Shaping an antibody against a bacterial UPF0175 family protein

Let's begin with a lysine. It sits on a helix of our target, a bacterial UPF0175 family protein, and our binder, an antibody Fv, surrounds it with acidic side chains. Every structure and outcome here is a computed prediction, untested at the bench.

Here is the target: MTMTEVSISVPQMMAEYTVSNDEKSNLIRNAMILFPYIQNDTISHGKAAQILGIHKMDLIALYSNLGLPYLDQTSDELESDVAVLKELRRKAV

And here is the starting antibody: VH: QVQLVQSGAEVKKPGSSVKVSCKASGYTFRDYWYHWVRQAPGQGLEWMGEISPEYRYIDYNQRFKGRVTITADESTSTAYMELSSLRSEDTAVYYCARSYGKGKYYFDIWGQGTLVTVSS VL: DIVMTQTPLSLSVTPGQPASISCRSSQSLVNAFGKTMLHWYLQKPGQSPQLLIYEVSNRASGVPDRFSGSGSGTDFTLKISRVEAEDVGVYYCMQNYSDPYTFGQGTKLEIK

The predicted pose of the binder on its target:
């Protein structure tokens, strides 16, 4: 995978929390950078996974383990999510 | 015994809908992803979409133009696929399959298949 | 979409002889961690597909060691060192590297 460097402005106190040689931490950081673009329907989960070089199923799990909400980017996806949620709530009764 | 058991064969008229069920047994249903794959007579395999009950994530192959709806019911350990606006070209055997997803992305167990015939 | 191309589409083999099936992807199937999302399935007559080989070269549980897989990047091969009557069916390669997941056209293996 080809890597590049980019510059971003961050709050000054954030600087001490940017250094990591841990591959997992770097992956989490990059996934978090992409998350708003998934949320606003600029890219899909599949595209984000491709950019990060990981499987989509692992990206979905990564966001879930961080407590990030599932995002419905289309009316079909929303209707499907509502159907799953209704079934889960019916089980709880 | 780990298995996926699908609903029985169906004969449908053009323009109607079909809903195929896929009941899991022998393991924890929500820990796996479920995929739907169809096979027209004498043809190859075509992936239709997937669902993860654990992550509440659903995705579809865009070739079905919003005609497919995939759902799951954890209380019955059953995944469903509904195909609407049926056409004669939708005559196929419909399979469900599972994958673990956590480092293991392949489809390790398949259902027995459900023949859906669309004819006048 | 990633196009998966199998050759040959049909294969007729004398029992006891080797067989080889090729699968080519239109783009690399290797992820950032070096895993290759290429799998082989066998569909025996009248049955559902069954997993044969996962991630290029790993045999699924219960698959005889006469089956082997190899390849890299975009070019993959399934080999049967000695074909038996029970090996009859259609062999499919499949990628699930990128959506939509796609299968090769299939290779029908018959006994001569």
């Amino acid at each position: 995978m080809t890597m590049t460097e980019v510059s971003i402005s961050v709050p000054q106190m954030m600087a001490e929390y940017t250094v990591s040689n841990d591959e997992k931490s770097n992956l989490i950081r990059n996934a978090m950078i992409l998350f708003p673009y998934i949320q606003n329907d600029t890219i899909s989960h599949g595209k984000a996974a491709q950019i990060l070089g990981i499987h989509k199923m692992d990206l979905i799990a990564l966001y879930s383990n961080l407590g990030l909400p599932y995002l419905d980017q289309t009316s079909d996806e929303l209707e499907s999510d509502v159907a799953v949620l209704k079934e889960l709530r019916r089980k709880a009764v | 015994q780990v298995q996926l058991v699908q609903s029985g064969a169906e004969v449908k008229k053009p323009g109607s809908s079909v809903k195929v069920s896929c009941k899991a047994s022998g393991y924890t249903f929500r820990d796996y992803w479920y995929h739907w794959v169809r096979q027209a007579p004498g043809q190859g395999l075509e992936w239709m979409g997937e669902i993860s009950p654990e992550y509440r994530y659903i995705d579809y192959n865009q070739r079905f133009k919003g005609r497919v709806t995939i759902t799951a019911d954890e209380s019955t350990s059953t995944a469903y696929m509904e195909l609407s606006s049926l056409r004669s070209e939708d005559t196929a055997v419909y399979y469900c399959a599972r994958s673990y997803g956590k480092g293991k992305y392949y489809f390790d167990i398949w259902g027995q298949g459900t023949l859906v015939t669309v004819s006048s | 979409d990633i196009v998966m191309t199998q050759t040959p589409l049909s294969l007729s083999v004398t029992p006891g002889q080797p067989a080889s099936i090729s699968c080519r992807s239109s783009q690399s199937l290797v992820n950032a961690f070096g895993k290759t999302m290429l799998h082989w399935y066998l569909q025996k007559p009248g049955q559902s597909p069954q997993l044969l080989i996962y991630e290029v070269s790993n045999r699924a549980s219960g698959v005889p060691d006469r089956f082997s897989g190899s390849g890299s990047g975009t070019d993959f091969t399934l080999k049967i060192s000695r074909v038996e009557a029970e090996d009859v069916g259609v062999y499919y390669c499949m990628q699930n590297y990128s959506d939509p997941y796609t299968f090769g056209q299939g290779t029908k293996l018959e006994i001569k």

Numbering runs sequentially along each chain. Our lysine, target Lys56, forms salt bridges with heavy-chain Glu50 and Asp59 and light-chain Asp99. Heavy-chain aromatic rings cover target Met57 and Ile60, while the light chain meets the target loop from Gly53 to His55. This design is our first running best.

Candidate 1 pairs heavy-chain Trp33Leu with light-chain Asp99Glu. The tryptophan rests on target Met57 and Ile60, and the aspartate pairs with Lys56. Predicted binding is essentially unchanged, so we keep the start. Glutamate preserves the salt bridge, while leucine loses Ile60. The pose shifts, and heavy-chain Tyr55 picks up target Met57 and Tyr70, perhaps compensating.

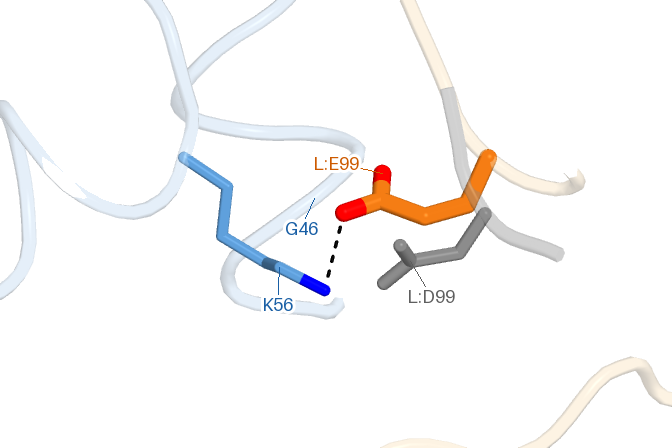
Light-chain Asp99Glu is shown with the old side chain gray, the new one orange, and target Gly46 and Lys56 blue. Only one of the repeated predictions is pictured each time, with dashes for its possible hydrogen bonds; some don't hold up in repeat predictions, and the text doesn't count them.

Candidate 2 combines heavy-chain Gly101Lys with light-chain Asn31Gly. The glycine grazes target Met57 and Asp58, the asparagine target Gly53. Predicted affinity decreases. No reliable pose emerges, so we have no contacts to explain why.

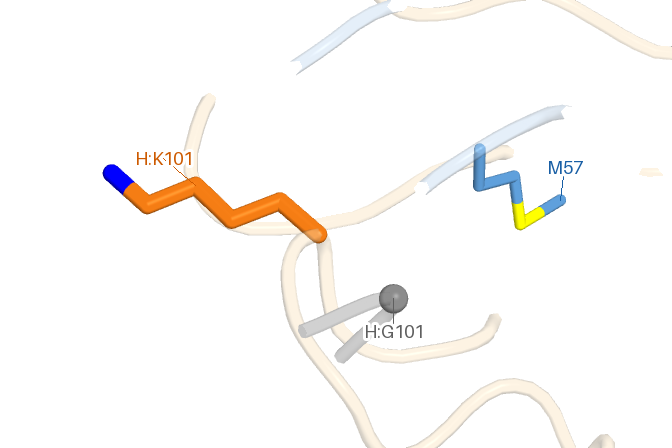
Heavy-chain Gly101Lys is shown with target Met57.

Candidate 3 is light-chain Phe33Ser/Ser98Gly. The phenylalanine lies against target Glu23 and Ile54, while Ser98 has no consistent partner. Predicted binding is improved, and this becomes the running best. The new serine only brushes target Gly53, and the glycine target Gln50, which hardly explains the gain. Smaller residues may let the antibody loops settle more comfortably.

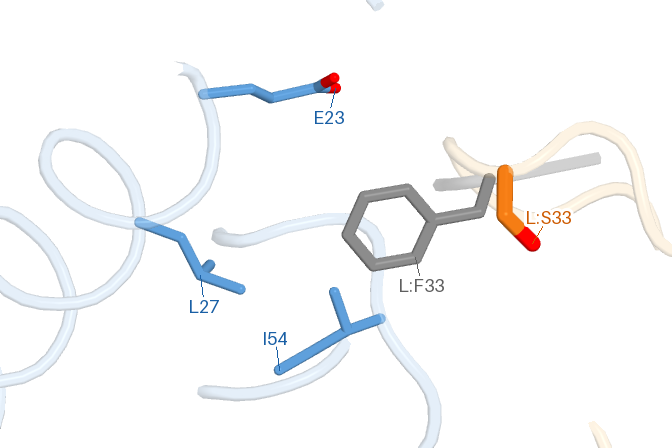
Light-chain Phe33Ser appears with target Glu23, Leu27 and Ile54.

Candidate 4 adds light-chain Ala32Ser/Asn96Ser. Both original residues make hydrogen bonds involving backbone, to target Gly53 and His55 respectively. The pair is predicted to destabilize the complex. Those bonds survive, and Ser32 even adds one to Gly53, so the contacts leave the loss unexplained.

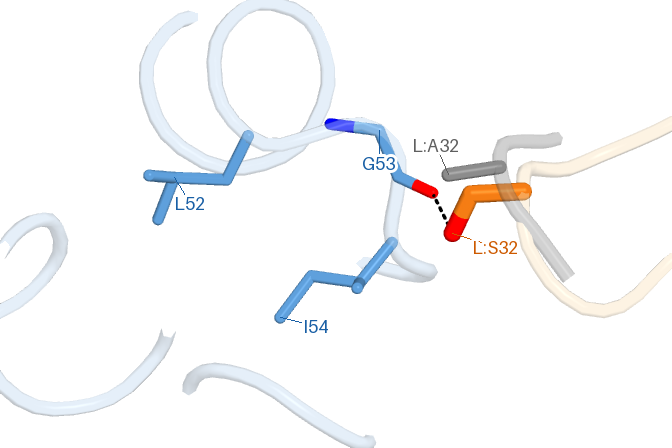
Light-chain Ala32Ser appears with target Leu52, Gly53 and Ile54.

Candidate 5 brings together heavy-chain Tyr57Ile and light-chain Asp99Glu. The tyrosine spans target His45, Lys56, Ile60 and Tyr70, and the aspartate pairs with Lys56. Predicted affinity decreases sharply, with no dependable pose. Since candidate 1 tolerates the glutamate, suspicion falls on losing the broad aromatic ring.

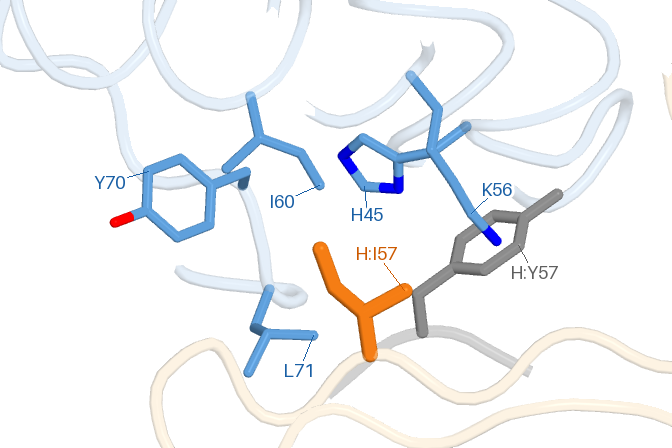
Heavy-chain Tyr57Ile is drawn with target His45, Lys56, Ile60 and Tyr70.

Candidate 6 tries heavy-chain Asp59Met with light-chain Tyr101Arg. The aspartate forms a salt bridge with target Lys56, and the tyrosine skims His55, Lys56 and Met57. Predicted binding is reduced. Methionine scarcely reaches the lysine, and arginine puts a positive charge beside it. That electrostatic cost probably outweighs the gains elsewhere, including a hydrogen bond from heavy-chain Tyr57 to the same lysine.

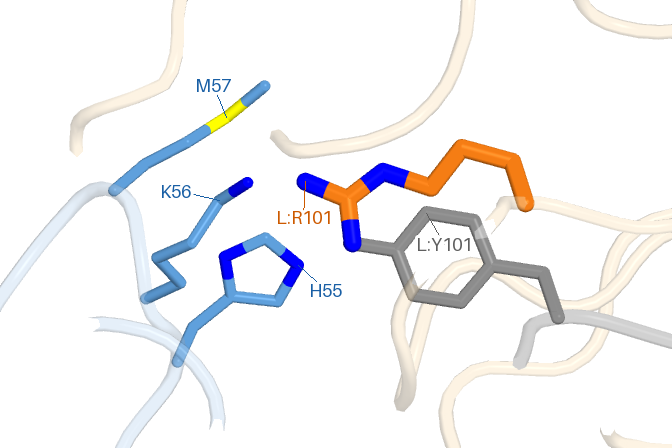
Light-chain Tyr101Arg is drawn with target His55, Lys56 and Met57.

Candidate 7 is heavy-chain Arg56Tyr/Ser99Phe. The arginine lightly touches target Tyr70, Gln73, Glu77 and Asp81, and the serine grazes Met57. We see a large decrease in predicted affinity. Tyrosine now meets target Leu85 and phenylalanine presses on Met57, but the pose moves, suggesting that the rings are hard to accommodate.

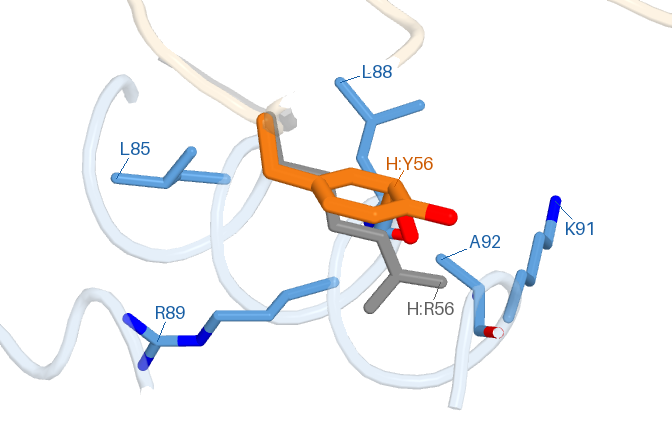
Heavy-chain Arg56Tyr is shown with target Leu85, Leu88 and Arg89, the old binder laid onto the new pose.

Candidate 8 carries heavy-chain Tyr57Leu and light-chain Gly98Asp. The tyrosine covers target His45, Lys56, Ile60 and Tyr70, while the glycine just reaches Gln50. Predicted binding is greatly reduced, and the pose is uncertain. Alongside candidate 5, this suggests that hydrophobicity alone cannot replace the ring, though the aspartate may contribute.

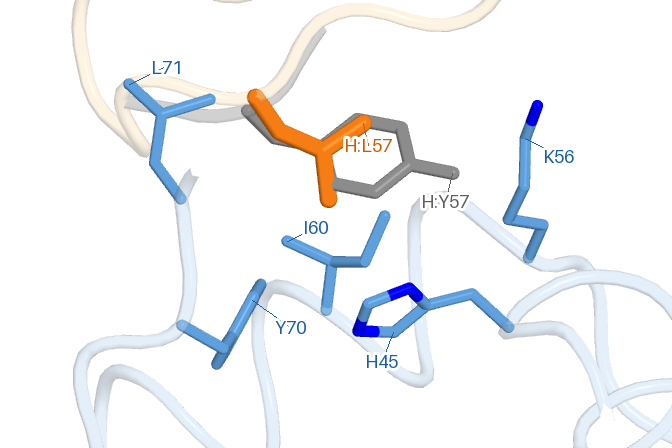
Heavy-chain Tyr57Leu appears with target His45, Lys56, Ile60 and Tyr70.

Candidate 9 joins heavy-chain Trp33Tyr to light-chain Tyr101Asp. The tryptophan covers target Met57 and Ile60, and the light-chain tyrosine skirts His55 through Met57. Predicted affinity decreases. The smaller ring keeps the tryptophan's partners, but the aspartate finds no steady contact. Thinner aromatic cover around Met57 may be the cost.

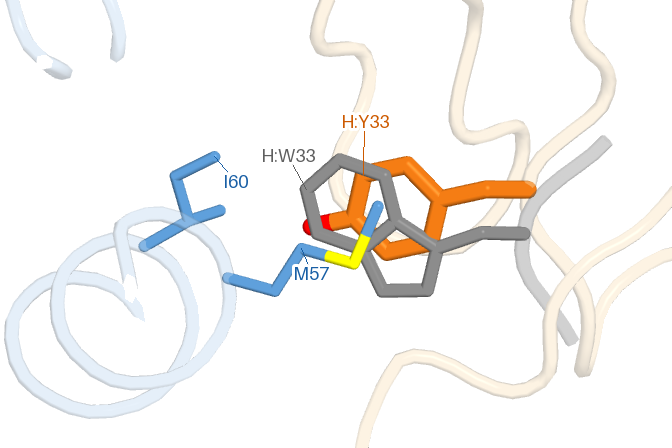
Heavy-chain Trp33Tyr appears with target Met57 and Ile60.

Candidate 10 is light-chain Met37Tyr/Gly98Thr. The methionine leans on target His55, and the glycine brushes Gln50. Predicted binding is about unchanged, and the running best stands. In a shifted pose, tyrosine still meets His55 and threonine has no regular partner, so position 37 seems to accept different large side chains.

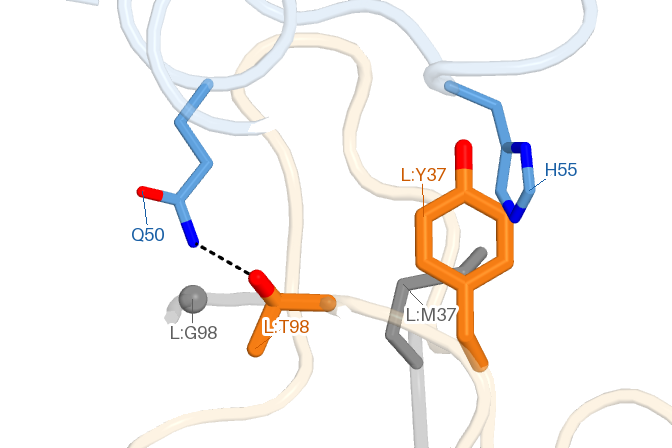
Light-chain Met37Tyr/Gly98Thr is shown with target Gln50 and His55.

Candidate 11 is heavy-chain Tyr57His/Gly101Arg. The tyrosine lies across target His45, Lys56, Ile60 and Tyr70, and the glycine borders Met57 and Asp58. These mutations are predicted to destabilize the complex severely, leaving no trustworthy pose. Histidine may be too small and polar, or arginine too bulky, and we cannot separate the two.

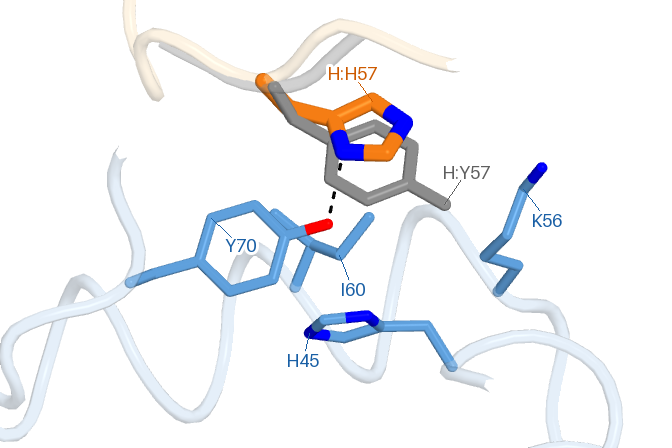
Heavy-chain Tyr57His is drawn with target His45, Lys56, Ile60 and Tyr70.

Candidate 12 pairs heavy-chain Tyr55His with light-chain Ala32His. The tyrosine sits on target Ile60, Ala61 and Ser64, and the alanine bonds backbone to backbone with Gly53. Predicted affinity holds about level, so neither mutation is kept. The old contacts persist, while heavy-chain His55 adds a hydrogen bond to target Ser64 and light-chain His32 reaches target Met1. Both positions appear to have some latitude.

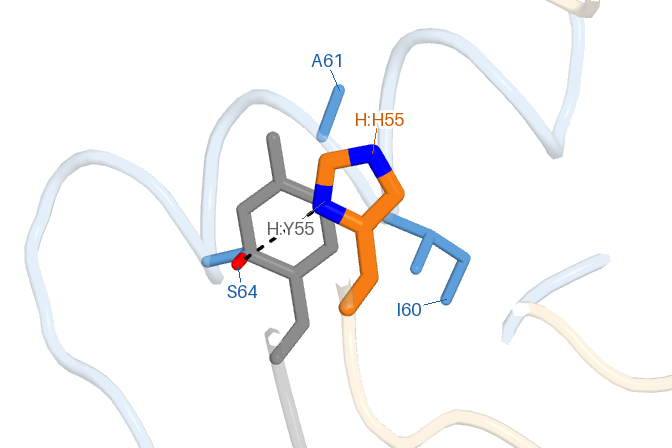
Heavy-chain Tyr55His is drawn with target Ile60, Ala61 and Ser64.

Candidate 13 combines heavy-chain Ser99Asn with light-chain Asn31Leu. The serine grazes target Met57, and the light-chain asparagine grazes Gly53 and His55. Predicted affinity increases greatly, giving us a new running best. Heavy-chain Asn99 now nestles against Met57, although heavy-chain Tyr105 loses that contact, and leucine settles onto target Ile54 and His55. Turning glancing contacts into close packing probably helps, but either mutation could be responsible.

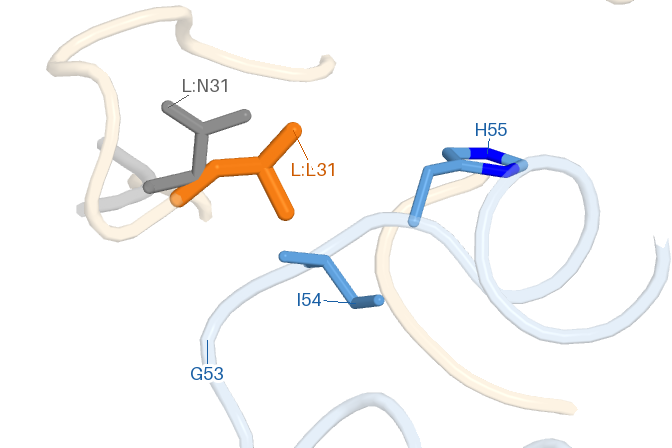
Light-chain Asn31Leu appears with target Gly53, Ile54 and His55.

Candidate 14 is heavy-chain Arg30Gln/Tyr57Asp. The arginine sits near the like charge of target Arg89, and the tyrosine now covers His45, Lys56 and Ile60. Predicted binding is strongly reduced. Glutamine makes no lasting contact, aspartate keeps only Ile60, and heavy-chain Tyr105 regains target Met57. Losing the ring seems to outweigh any relief from repulsion.

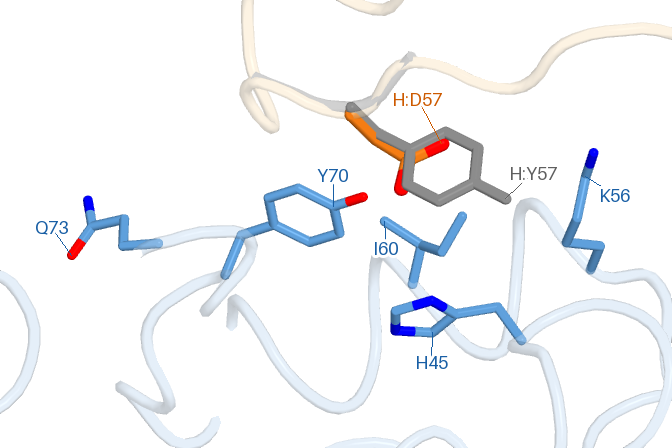
Heavy-chain Tyr57Asp is shown with target His45, Lys56, Ile60 and Tyr70.

Candidate 15 is heavy-chain Glu50Asp/Tyr55Phe. The glutamate pairs with target Lys56, and the tyrosine rests on Ile60, Ala61 and Ser64. Predicted affinity decreases. All those contacts remain, so the cause is unclear, though a shorter acid might make a less comfortable salt bridge.

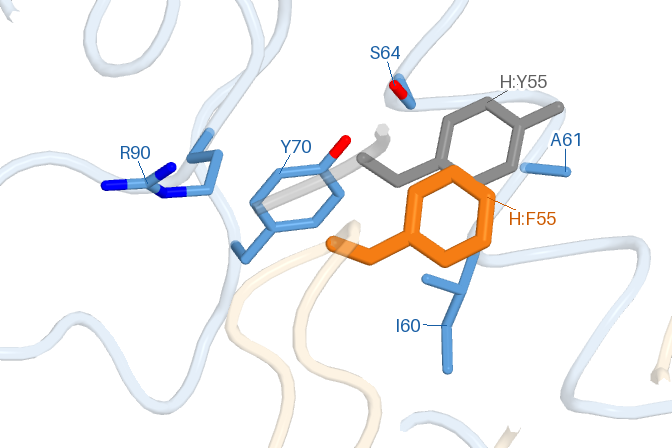
Heavy-chain Tyr55Phe appears with target Ile60, Ala61 and Ser64.

Candidate 16 carries heavy-chain Arg56Ile and light-chain Leu31Asn. The arginine now hydrogen-bonds to the backbone of target Leu85 and lies against Lys86, near Arg89. The leucine covers target Ile54 and His55. The pair is predicted to destabilize the complex markedly. The pose shifts, and although heavy-chain Tyr105 regains target Met57, both new residues make only faint contacts. That fits a role for the leucine, but the arginine may matter too.

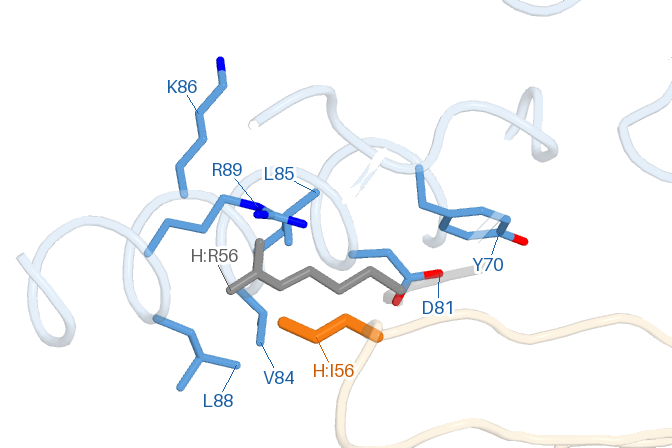
Heavy-chain Arg56Ile is drawn with target Tyr70, Leu85, Lys86 and Arg89.

Our best design overall is therefore candidate 13, carrying heavy-chain Ser99Asn and light-chain Asn31Leu/Phe33Ser/Ser98Gly. Its predicted binding is greatly improved over the start, with moderate confidence in the modelled interface.

Here is its sequence: VH: QVQLVQSGAEVKKPGSSVKVSCKASGYTFRDYWYHWVRQAPGQGLEWMGEISPEYRYIDYNQRFKGRVTITADESTSTAYMELSSLRSEDTAVYYCARNYGKGKYYFDIWGQGTLVTVSS VL: DIVMTQTPLSLSVTPGQPASISCRSSQSLVLASGKTMLHWYLQKPGQSPQLLIYEVSNRASGVPDRFSGSGSGTDFTLKISRVEAEDVGVYYCMQNYGDPYTFGQGTKLEIK

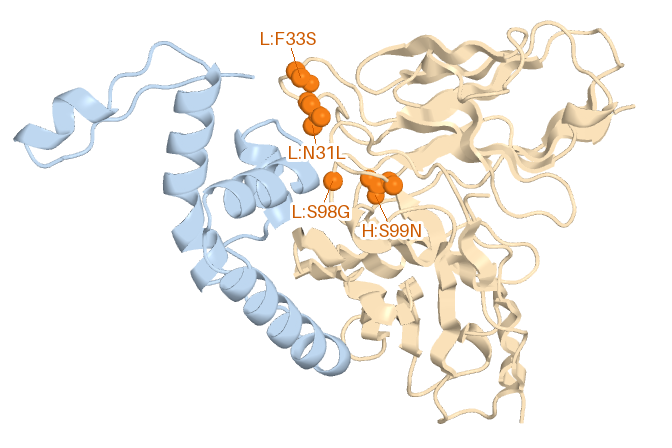
The whole final complex shows the target pale blue, the binder pale orange, and side chains that differ from the start as orange spheres.

So what does this target want? Our mutations come in pairs, so each preference is an inference. The predictions favor acids around target Lys56, at heavy-chain 50 and 59 and light-chain 99. They favor aromatic rings at heavy-chain 33 and 55 along the Met57 and Ile60 helix, and above all tyrosine at heavy-chain 57. Heavy-chain Tyr105 supplies a hydrogen bond to target Asp58, though its importance is untested.

Against the target loop, the predictions favor leucine at light-chain 31 and a large side chain at 37, with small residues at light-chain 33 and 98. In the heavy chain, they favor a modest asparagine at 99 and keeping Arg56. They advise against a positive charge beside target Lys56, charged replacements for light-chain Tyr101, and long basic side chains at heavy-chain 101.